# Reshaping a minibinder against a bacterial deaminase

Our target was bacterial 2-iminobutanoate/2-iminopropanoate deaminase.

Target sequence: MQFISTENAPRPGGHYSQAVVHRGIVYAAGQLPIVPETGEKCLGTVEEQTERALMNLEAVLEAAGSGRDRVLRVTVYVSDISLWNRVNAVYAEFFGDHRPARTVVPTRDLHYGFFVEIDAVAATNSGTD

Starting binder: GSVLAEQLERWTDEDIRIRGRQILNRARDQGMSPERYAELERAVAEAVKNGDKLALVRLYEAV

Here is the predicted structure of the unmutated complex.
């Protein structure tokens, strides 16, 4: 069991790791739209927040020896279901031809008033399929 | 501050409305009294109508 820590993603704000790797599977923590270097909260448009959250997710995946093309499942938490189409447009561009299993969950308030949070489960690059 | 104000400049009308709903949902989840909730609802509606993004920030922080 390997615990992932990278400066390229936001430092954990609580009692958790950025990801845990076990038996070739990456379990990535939920990513908020926080700038890794400064801790600045990206409270811009939903498109800007989704892009930042996905960039943070990719940084965690890469540190775990994985990448966006190895993602198996995504959970997207949105503060309002009306955000679905706008979040999906950014999400679809990020993943391109790769189509992980996905659930979109309309929550209520997310930390700091973010519109989106994204987690993932992925295979490592050296894992057997 | 200036960083938050710059981020808020790019908000769409939809982003503003969603923030308004977040404020009201948060107040309800915290068990705000009906009288206070009605006052908050009017303040949020006015801020959304006017596109007053800074008022929405203040209202969110007050809940």
């Amino acid at each position: 069991m390997q615990f992932i820590s990278t400066e390229n993603a936001p430092r954990p704000g609580g009692h958790y790791s950025q990801a845990v790797v076990h038996r070739g599977i990456v379990y990535a923590a939920g990513q908020l739209p926080i700038v890794p270097e400064t801790g600045e909260k990206c409270l811009g448009t939903v498109e800007e927040q989704t892009e930042r959250a996905l960039m943070n997710l990719e940084a965690v995946l890469e540190a775990a020896g994985s990448g966006r093309d190895r993602v198996l499942r995504v959970t997207v938490y949105v503060s309002d279901i009306s955000l679905w189409n706008r979040v999906n447009a950014v999400y679809a561009e990020f993943f391109g031809d790769h189509r992980p299993a996905r659930t979109v969950v309309p929550t209520r308030d997310l930390h700091y008033g973010f519109f989106v949070e994204i987690d993932a489960v992925a295979a490592t690059n050296s894992g057997t399929d | 501050g200036s960083v938050l104000a710059e981020q808020l400049e790019r908000w769409t009308d939809e982003d503003i409305r969603i923030r308004g709903r977040q404020i009201l949902n948060r107040a309800r989840d915290q068990g705000m009294s009906p009288e206070r909730y009605a006052e908050l609802e009017r303040a949020v509606a006015e801020a959304v109508k006017n596109g007053d993004k800074l008022a929405l920030v203040r209202l969110y922080e007050a809940v």

Every structure and outcome here was computed, and none was measured in an experiment.

## The binder's helices and the target's charged residues

The first trial made p.Glu9Ala in the binder's first helix, where the glutamate had no lasting contact with the target. Predicted binding was essentially unchanged. Alanine found no partner either, and the starting design remained the template, meaning the best design so far.

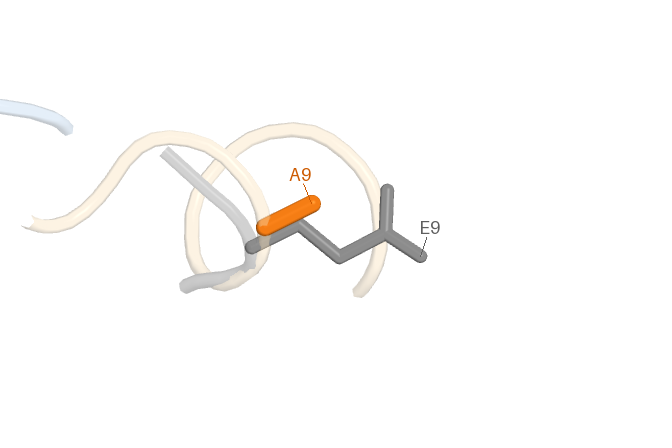
The binder's p.Glu9Ala, with the old side chain gray and the new one orange; target residues, blue in close-ups, were too distant to draw. Each close-up shows one of several predicted models, with close polar atoms joined by dashes; only those that persist from model to model count as bonds in the text.

In the second helix, p.Glu14Leu replaced a glutamate that formed a salt bridge with the target's Arg86. Predicted affinity decreased sharply. The binder could no longer be placed reliably, perhaps because leucine offered that arginine no polar partner.

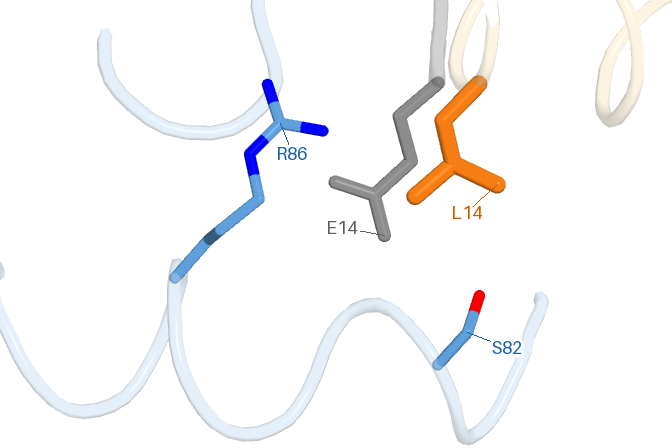
Substitution p.Glu14Leu beside target Ser82 and Arg86.

Next came p.Tyr60Arg in the fourth helix. The tyrosine lay against target Asp109, Tyr112 and Gly113, hydrogen bonding to Asp109 and the Gly113 backbone. The variant ranked level with the template and was set aside. Arginine formed a salt bridge with Asp109, which may have offset the loss of the ring.

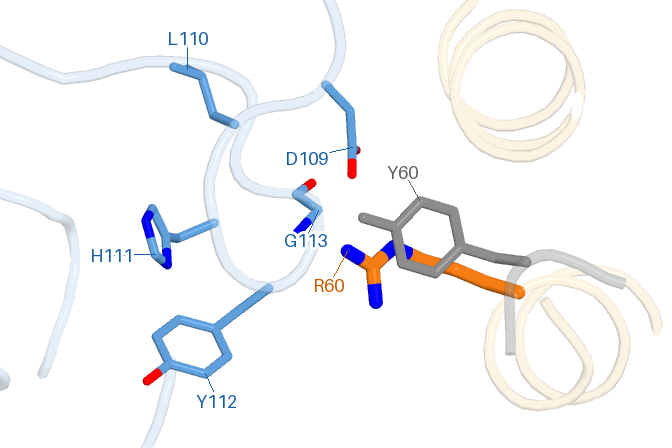
Substitution p.Tyr60Arg with the target loop from Asp109 to Gly113.

Back in the first helix, p.Arg10Val removed an arginine that rested against target Glu48 and paired with its charge. The design was less likely to bind, by the model. No dependable binding arrangement emerged, suggesting that the long, positive side chain helped anchor this helix.

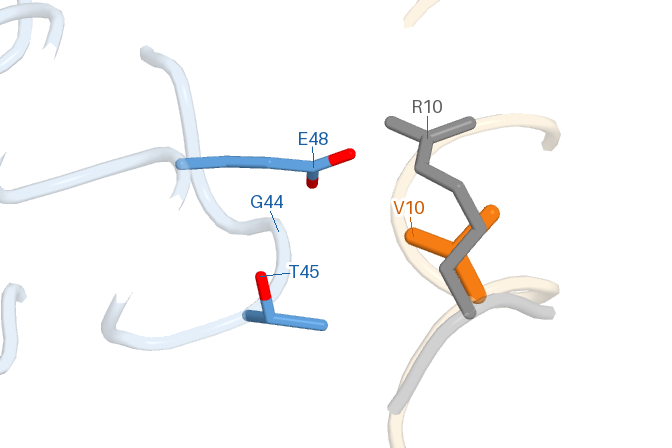
Substitution p.Arg10Val near target Gly44, Thr45 and Glu48.

With p.Arg26Tyr, a ring replaced the second-helix arginine that bridged to target Asp109. Predicted binding was reduced. The binder's placement became uncertain, plausibly because neutral tyrosine could not reproduce the charge pair.

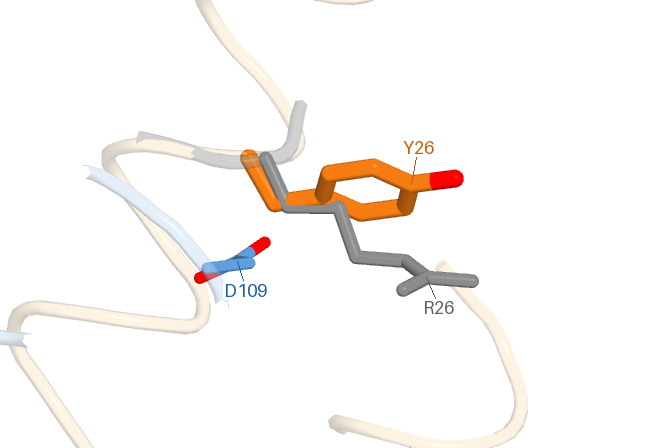
Substitution p.Arg26Tyr opposite target Asp109.

What about like charges? The substitution p.Arg28Gly removed a binder arginine close to the target's Arg108. Predicted affinity held steady, and the template stayed. Glycine made no persistent contact, and any relief from repulsion may have been cancelled by its poor support for a helix.

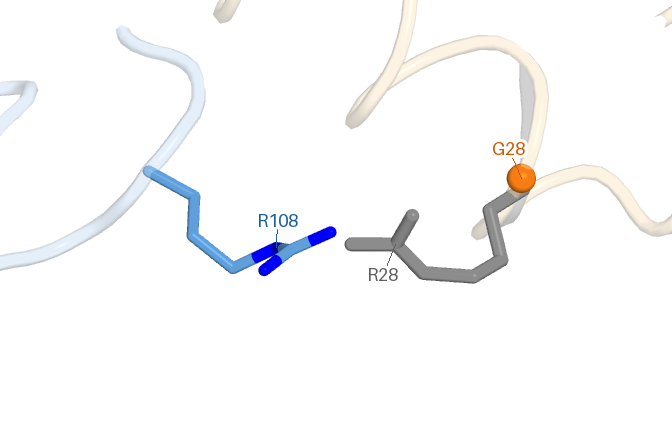
Substitution p.Arg28Gly opposite target Arg108.

## The second helix and the surface around target Phe115

The substitution p.Gln22Asn shortened a binder side chain that touched target Phe115 and hydrogen bonded to Ser79 and the Phe114 backbone. The modelled interface improved, and this design became the template. Asparagine kept the Ser79 bond and leaned on target Asp109, giving up the other contacts, while binder Arg19 stopped packing against target Gly113. The shorter amide may have fitted better between Ser79 and Asp109.

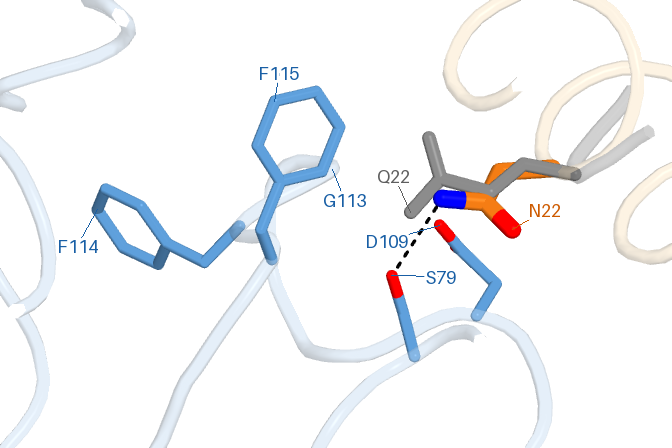
Substitution p.Gln22Asn among target Ser79, Asp109, Phe114 and Phe115.

One turn away, p.Ile18Val trimmed a residue nestled against target Asp80, Leu83 and Phe115. Predicted affinity increased, so valine joined Asn22 in the template. It kept the same neighbours, and binder Arg21 gained a hydrogen bond to target Ser82. A smaller hydrophobic group possibly let the helix settle more comfortably.

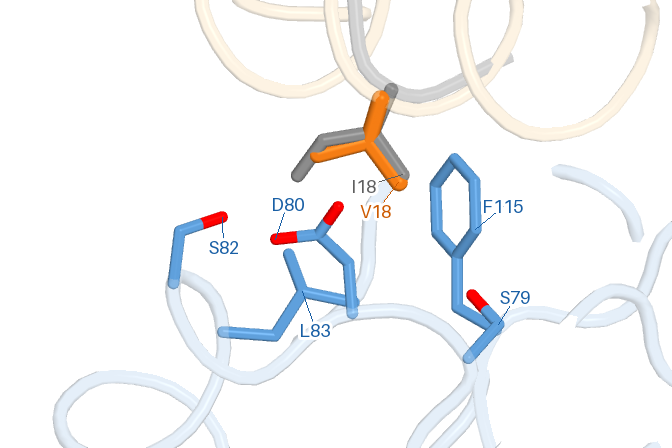
Substitution p.Ile18Val against target Asp80, Leu83 and Phe115.

Then p.Asn22Leu replaced the amide that bonded to target Ser79 and touched Asp109. This design ranked lower. Leucine contacted target Ser79 and Phe115 without a hydrogen bond. Binder Arg19 regained its packing on target Gly113, but binder Asn25, Arg26 and Asp29 lost interactions with target Arg108 or Asp109. The amide apparently helped position the helix beyond it.

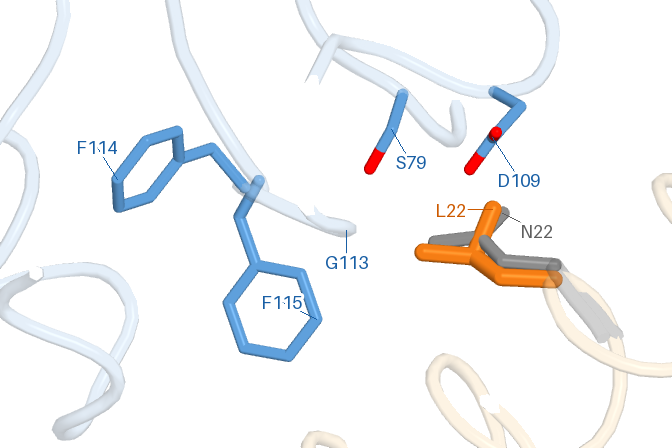
Substitution p.Asn22Leu among target Ser79, Asp109 and Phe115.

The next trial, p.Arg26Phe, changed the arginine that now both lay against target Asp109 and formed a salt bridge with it. The modelled interface deteriorated greatly. Phenylalanine still touched Asp109, so, taken with the tyrosine result, the missing charge seemed the likely cause.

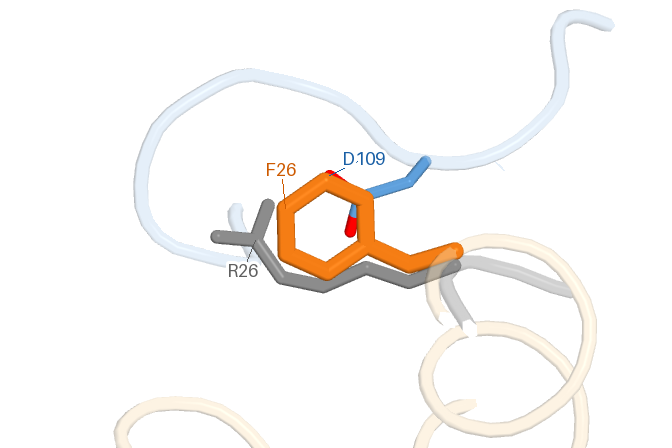
Substitution p.Arg26Phe beside target Asp109.

Near the start of this helix, p.Asp15Trp replaced an aspartate tucked against target Thr45 and Phe115 and paired with Arg86. The design was far less likely to bind, by the model. No convincing complex formed; tryptophan removed the charge and was probably too bulky for the space.

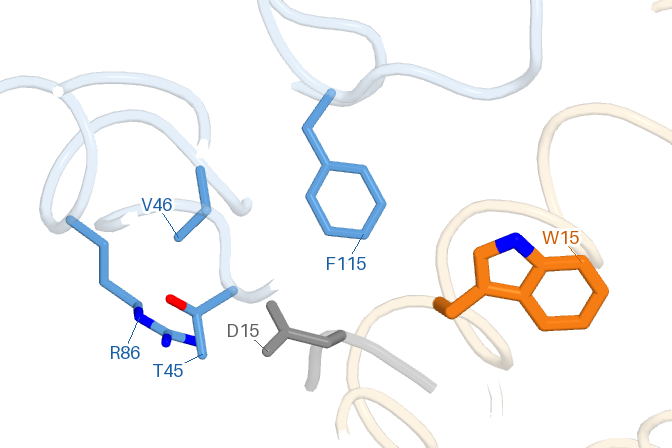
Substitution p.Asp15Trp among target Thr45, Val46, Arg86 and Phe115.

## The target loops around Gly44 and Asp109

One trial combined p.Trp11Thr and p.Asp29Tyr. The tryptophan, in a binder loop, hydrogen bonded to the backbone of target Leu43 and Gly44, while the aspartate formed a salt bridge with target Arg108. Predicted binding was about the same, and neither substitution was kept.

Threonine sat against target Gly44 and Thr45, and tyrosine against Arg108. Binder Arg19 switched its hydrogen bond from the backbone of target Gly113 to that of Leu43, while binder Arg10 and Asn25 gave up some contact. Gains and losses may have balanced, though the separate effects remained unknown.

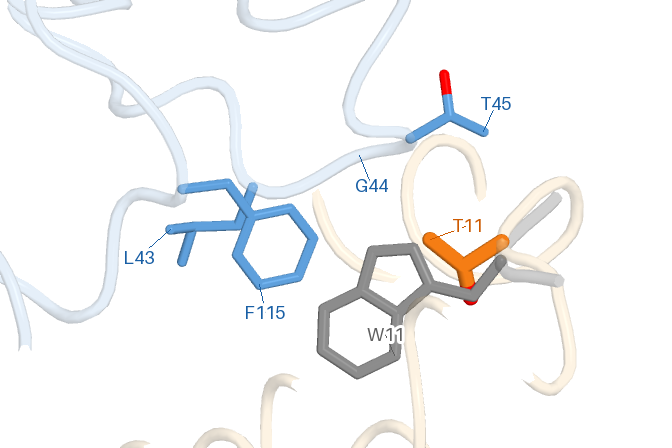
Substitution p.Trp11Thr near target Leu43, Gly44, Thr45 and Phe115.

The substitution p.Tyr60Arg then returned on the newer template, again replacing the ring against target Asp109, Tyr112 and Gly113. Predicted affinity hardly moved, and tyrosine stayed. Arginine bridged to Asp109 and touched Tyr112, apparently a fair exchange, although binder Arg21 lost its bond to target Ser82.

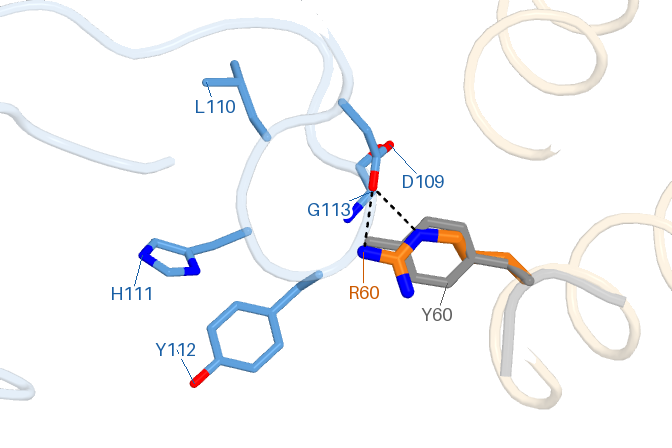
Substitution p.Tyr60Arg alongside target Asp109, Tyr112 and Gly113.

With p.Arg10His, the binder's salt bridge to target Glu48 came up again. Predicted binding was reduced. Histidine only grazed target Thr45 and Glu48, probably being too short and too weakly charged to replace arginine. A new hydrogen bond from binder Gln7 to target Glu40 did not make up the difference.

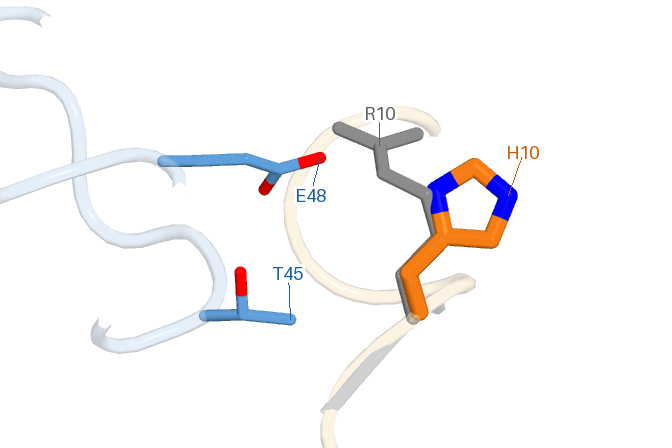
Substitution p.Arg10His near target Thr45 and Glu48.

Next, p.Tyr60Leu put a purely hydrophobic residue where tyrosine bonded to target Asp109 and the Gly113 backbone. The variant ranked lower. Leucine scarcely reached that loop, although binder Arg19 gained packing against Gly113. Tyrosine and arginine both offered length and a polar tip, which this site seemed to need.

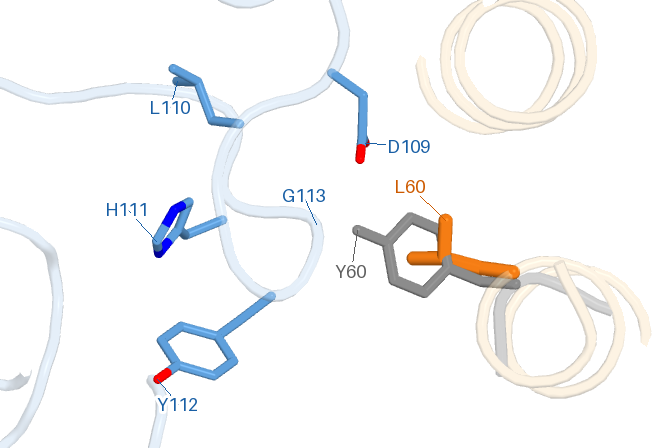
Substitution p.Tyr60Leu alongside target Asp109, Tyr112 and Gly113.

## The face spanning target Ser82, Arg108 and Leu43

The substitutions p.Arg19Pro and p.Arg21Lys arrived together in the second helix. Binder Arg19 had hydrogen bonded to the target's Gly113 backbone, while Arg21 paired with target Asp80 and bonded to Ser82. Predicted affinity decreased steeply.

Proline touched target Phe115, and lysine kept only the Asp80 bridge. Binder Glu14 gained contact with target Ser82 and Leu83, but binder Arg26 and Tyr60 loosened their hold on the target's Asp109 loop. Proline may have distorted the helix, although this trial could not separate its effect from lysine's.

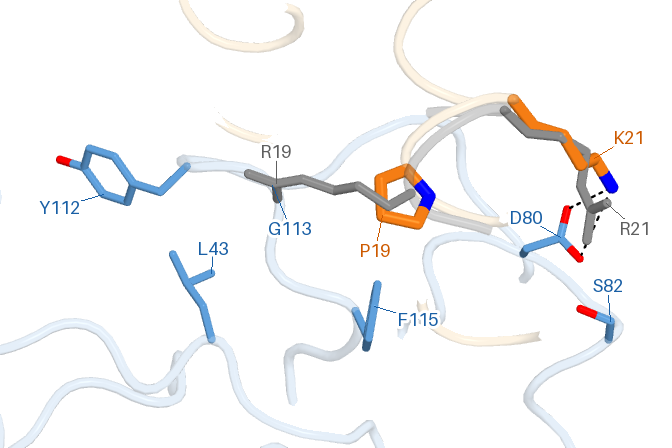
Substitutions p.Arg19Pro and p.Arg21Lys with target Asp80, Ser82, Gly113 and Phe115.

Another pair, p.Glu14Gln and p.Arg28Glu, changed the glutamate bridging to target Arg86 and the arginine near target Arg108. The modelled interface improved, and both entered the template.

Glutamine hydrogen bonded to target Arg86 and to the side chain and backbone of Ser82, and rested against Leu83. Binder Glu28 turned a like-charge encounter into a salt bridge with Arg108. Elsewhere, binder Arg10 lost packing against target Glu48 but kept its bridge. The richer hydrogen bonding, the charge reversal or both could have explained the gain.

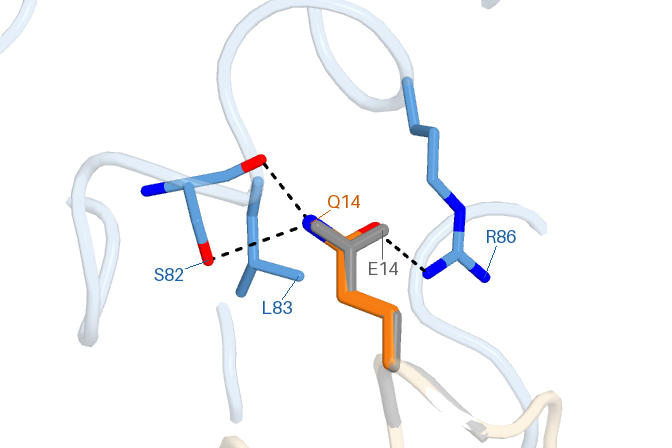
Substitution p.Glu14Gln beside target Ser82, Leu83 and Arg86.

On that template, p.Asn22Met lengthened the residue that bonded to target Ser79 and leaned on Asp109. Predicted binding was reduced. Methionine contacted target Ser79, Gly113 and Phe115, and binder Trp11 also reached Phe115. As with leucine, hydrophobic contact seemed a poor replacement for the Ser79 hydrogen bond.

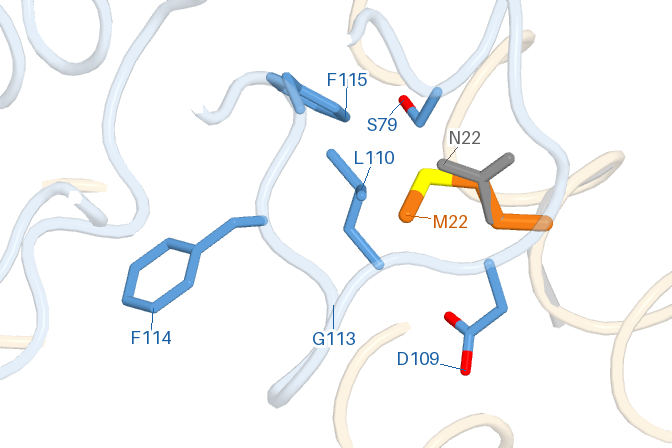
Substitution p.Asn22Met among target Ser79, Asp109, Gly113 and Phe115.

In the first helix, p.Leu4Tyr enlarged a residue that by now only brushed target Leu43. The design ranked about the same and was not kept. Tyrosine made equally faint contact, suggesting a peripheral position.

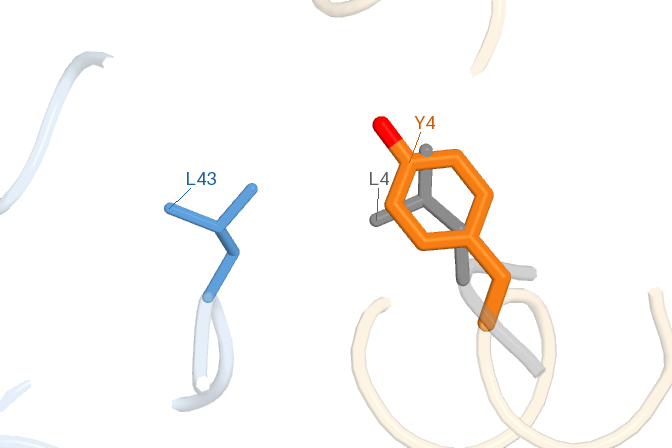
Substitution p.Leu4Tyr near target Leu43.

## The interface as a whole

The best design carried p.Glu14Gln, p.Ile18Val, p.Gln22Asn and p.Arg28Glu. It ranked far higher than the start, with a confidently predicted interface.

Final binder: GSVLAEQLERWTDQDIRVRGRNILNRAEDQGMSPERYAELERAVAEAVKNGDKLALVRLYEAV

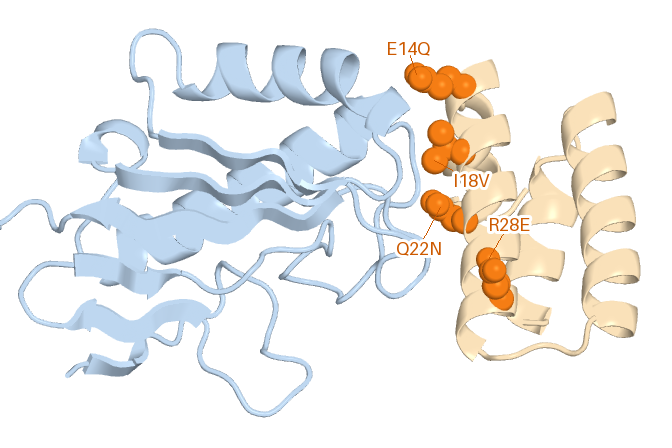
The final complex, with the target pale blue, the binder pale orange and the side chains that differ from the start as orange spheres.

So what did this target want? The predictions favored a second helix that matched its charges: binder Asp15 facing target Arg86, Arg21 facing Asp80, Arg26 facing Asp109, and acidic residues facing Arg108, though those last acids were never shown to help on their own. They favored compact Val18 against target Leu83 and Phe115, the short amide of Asn22 at target Ser79, and a hydrogen-bonding side chain at binder position 14.

Outside that helix, they favored binder Arg10 opposite target Glu48, and tyrosine or arginine at position 60 reaching target Asp109. Binder positions 4 and 9 tolerated the changes tried. The predictions argued against trading the polar anchors at positions 10, 14, 15, 22, 26 and 60 for hydrophobic side chains and, less certainly, against proline within the second helix.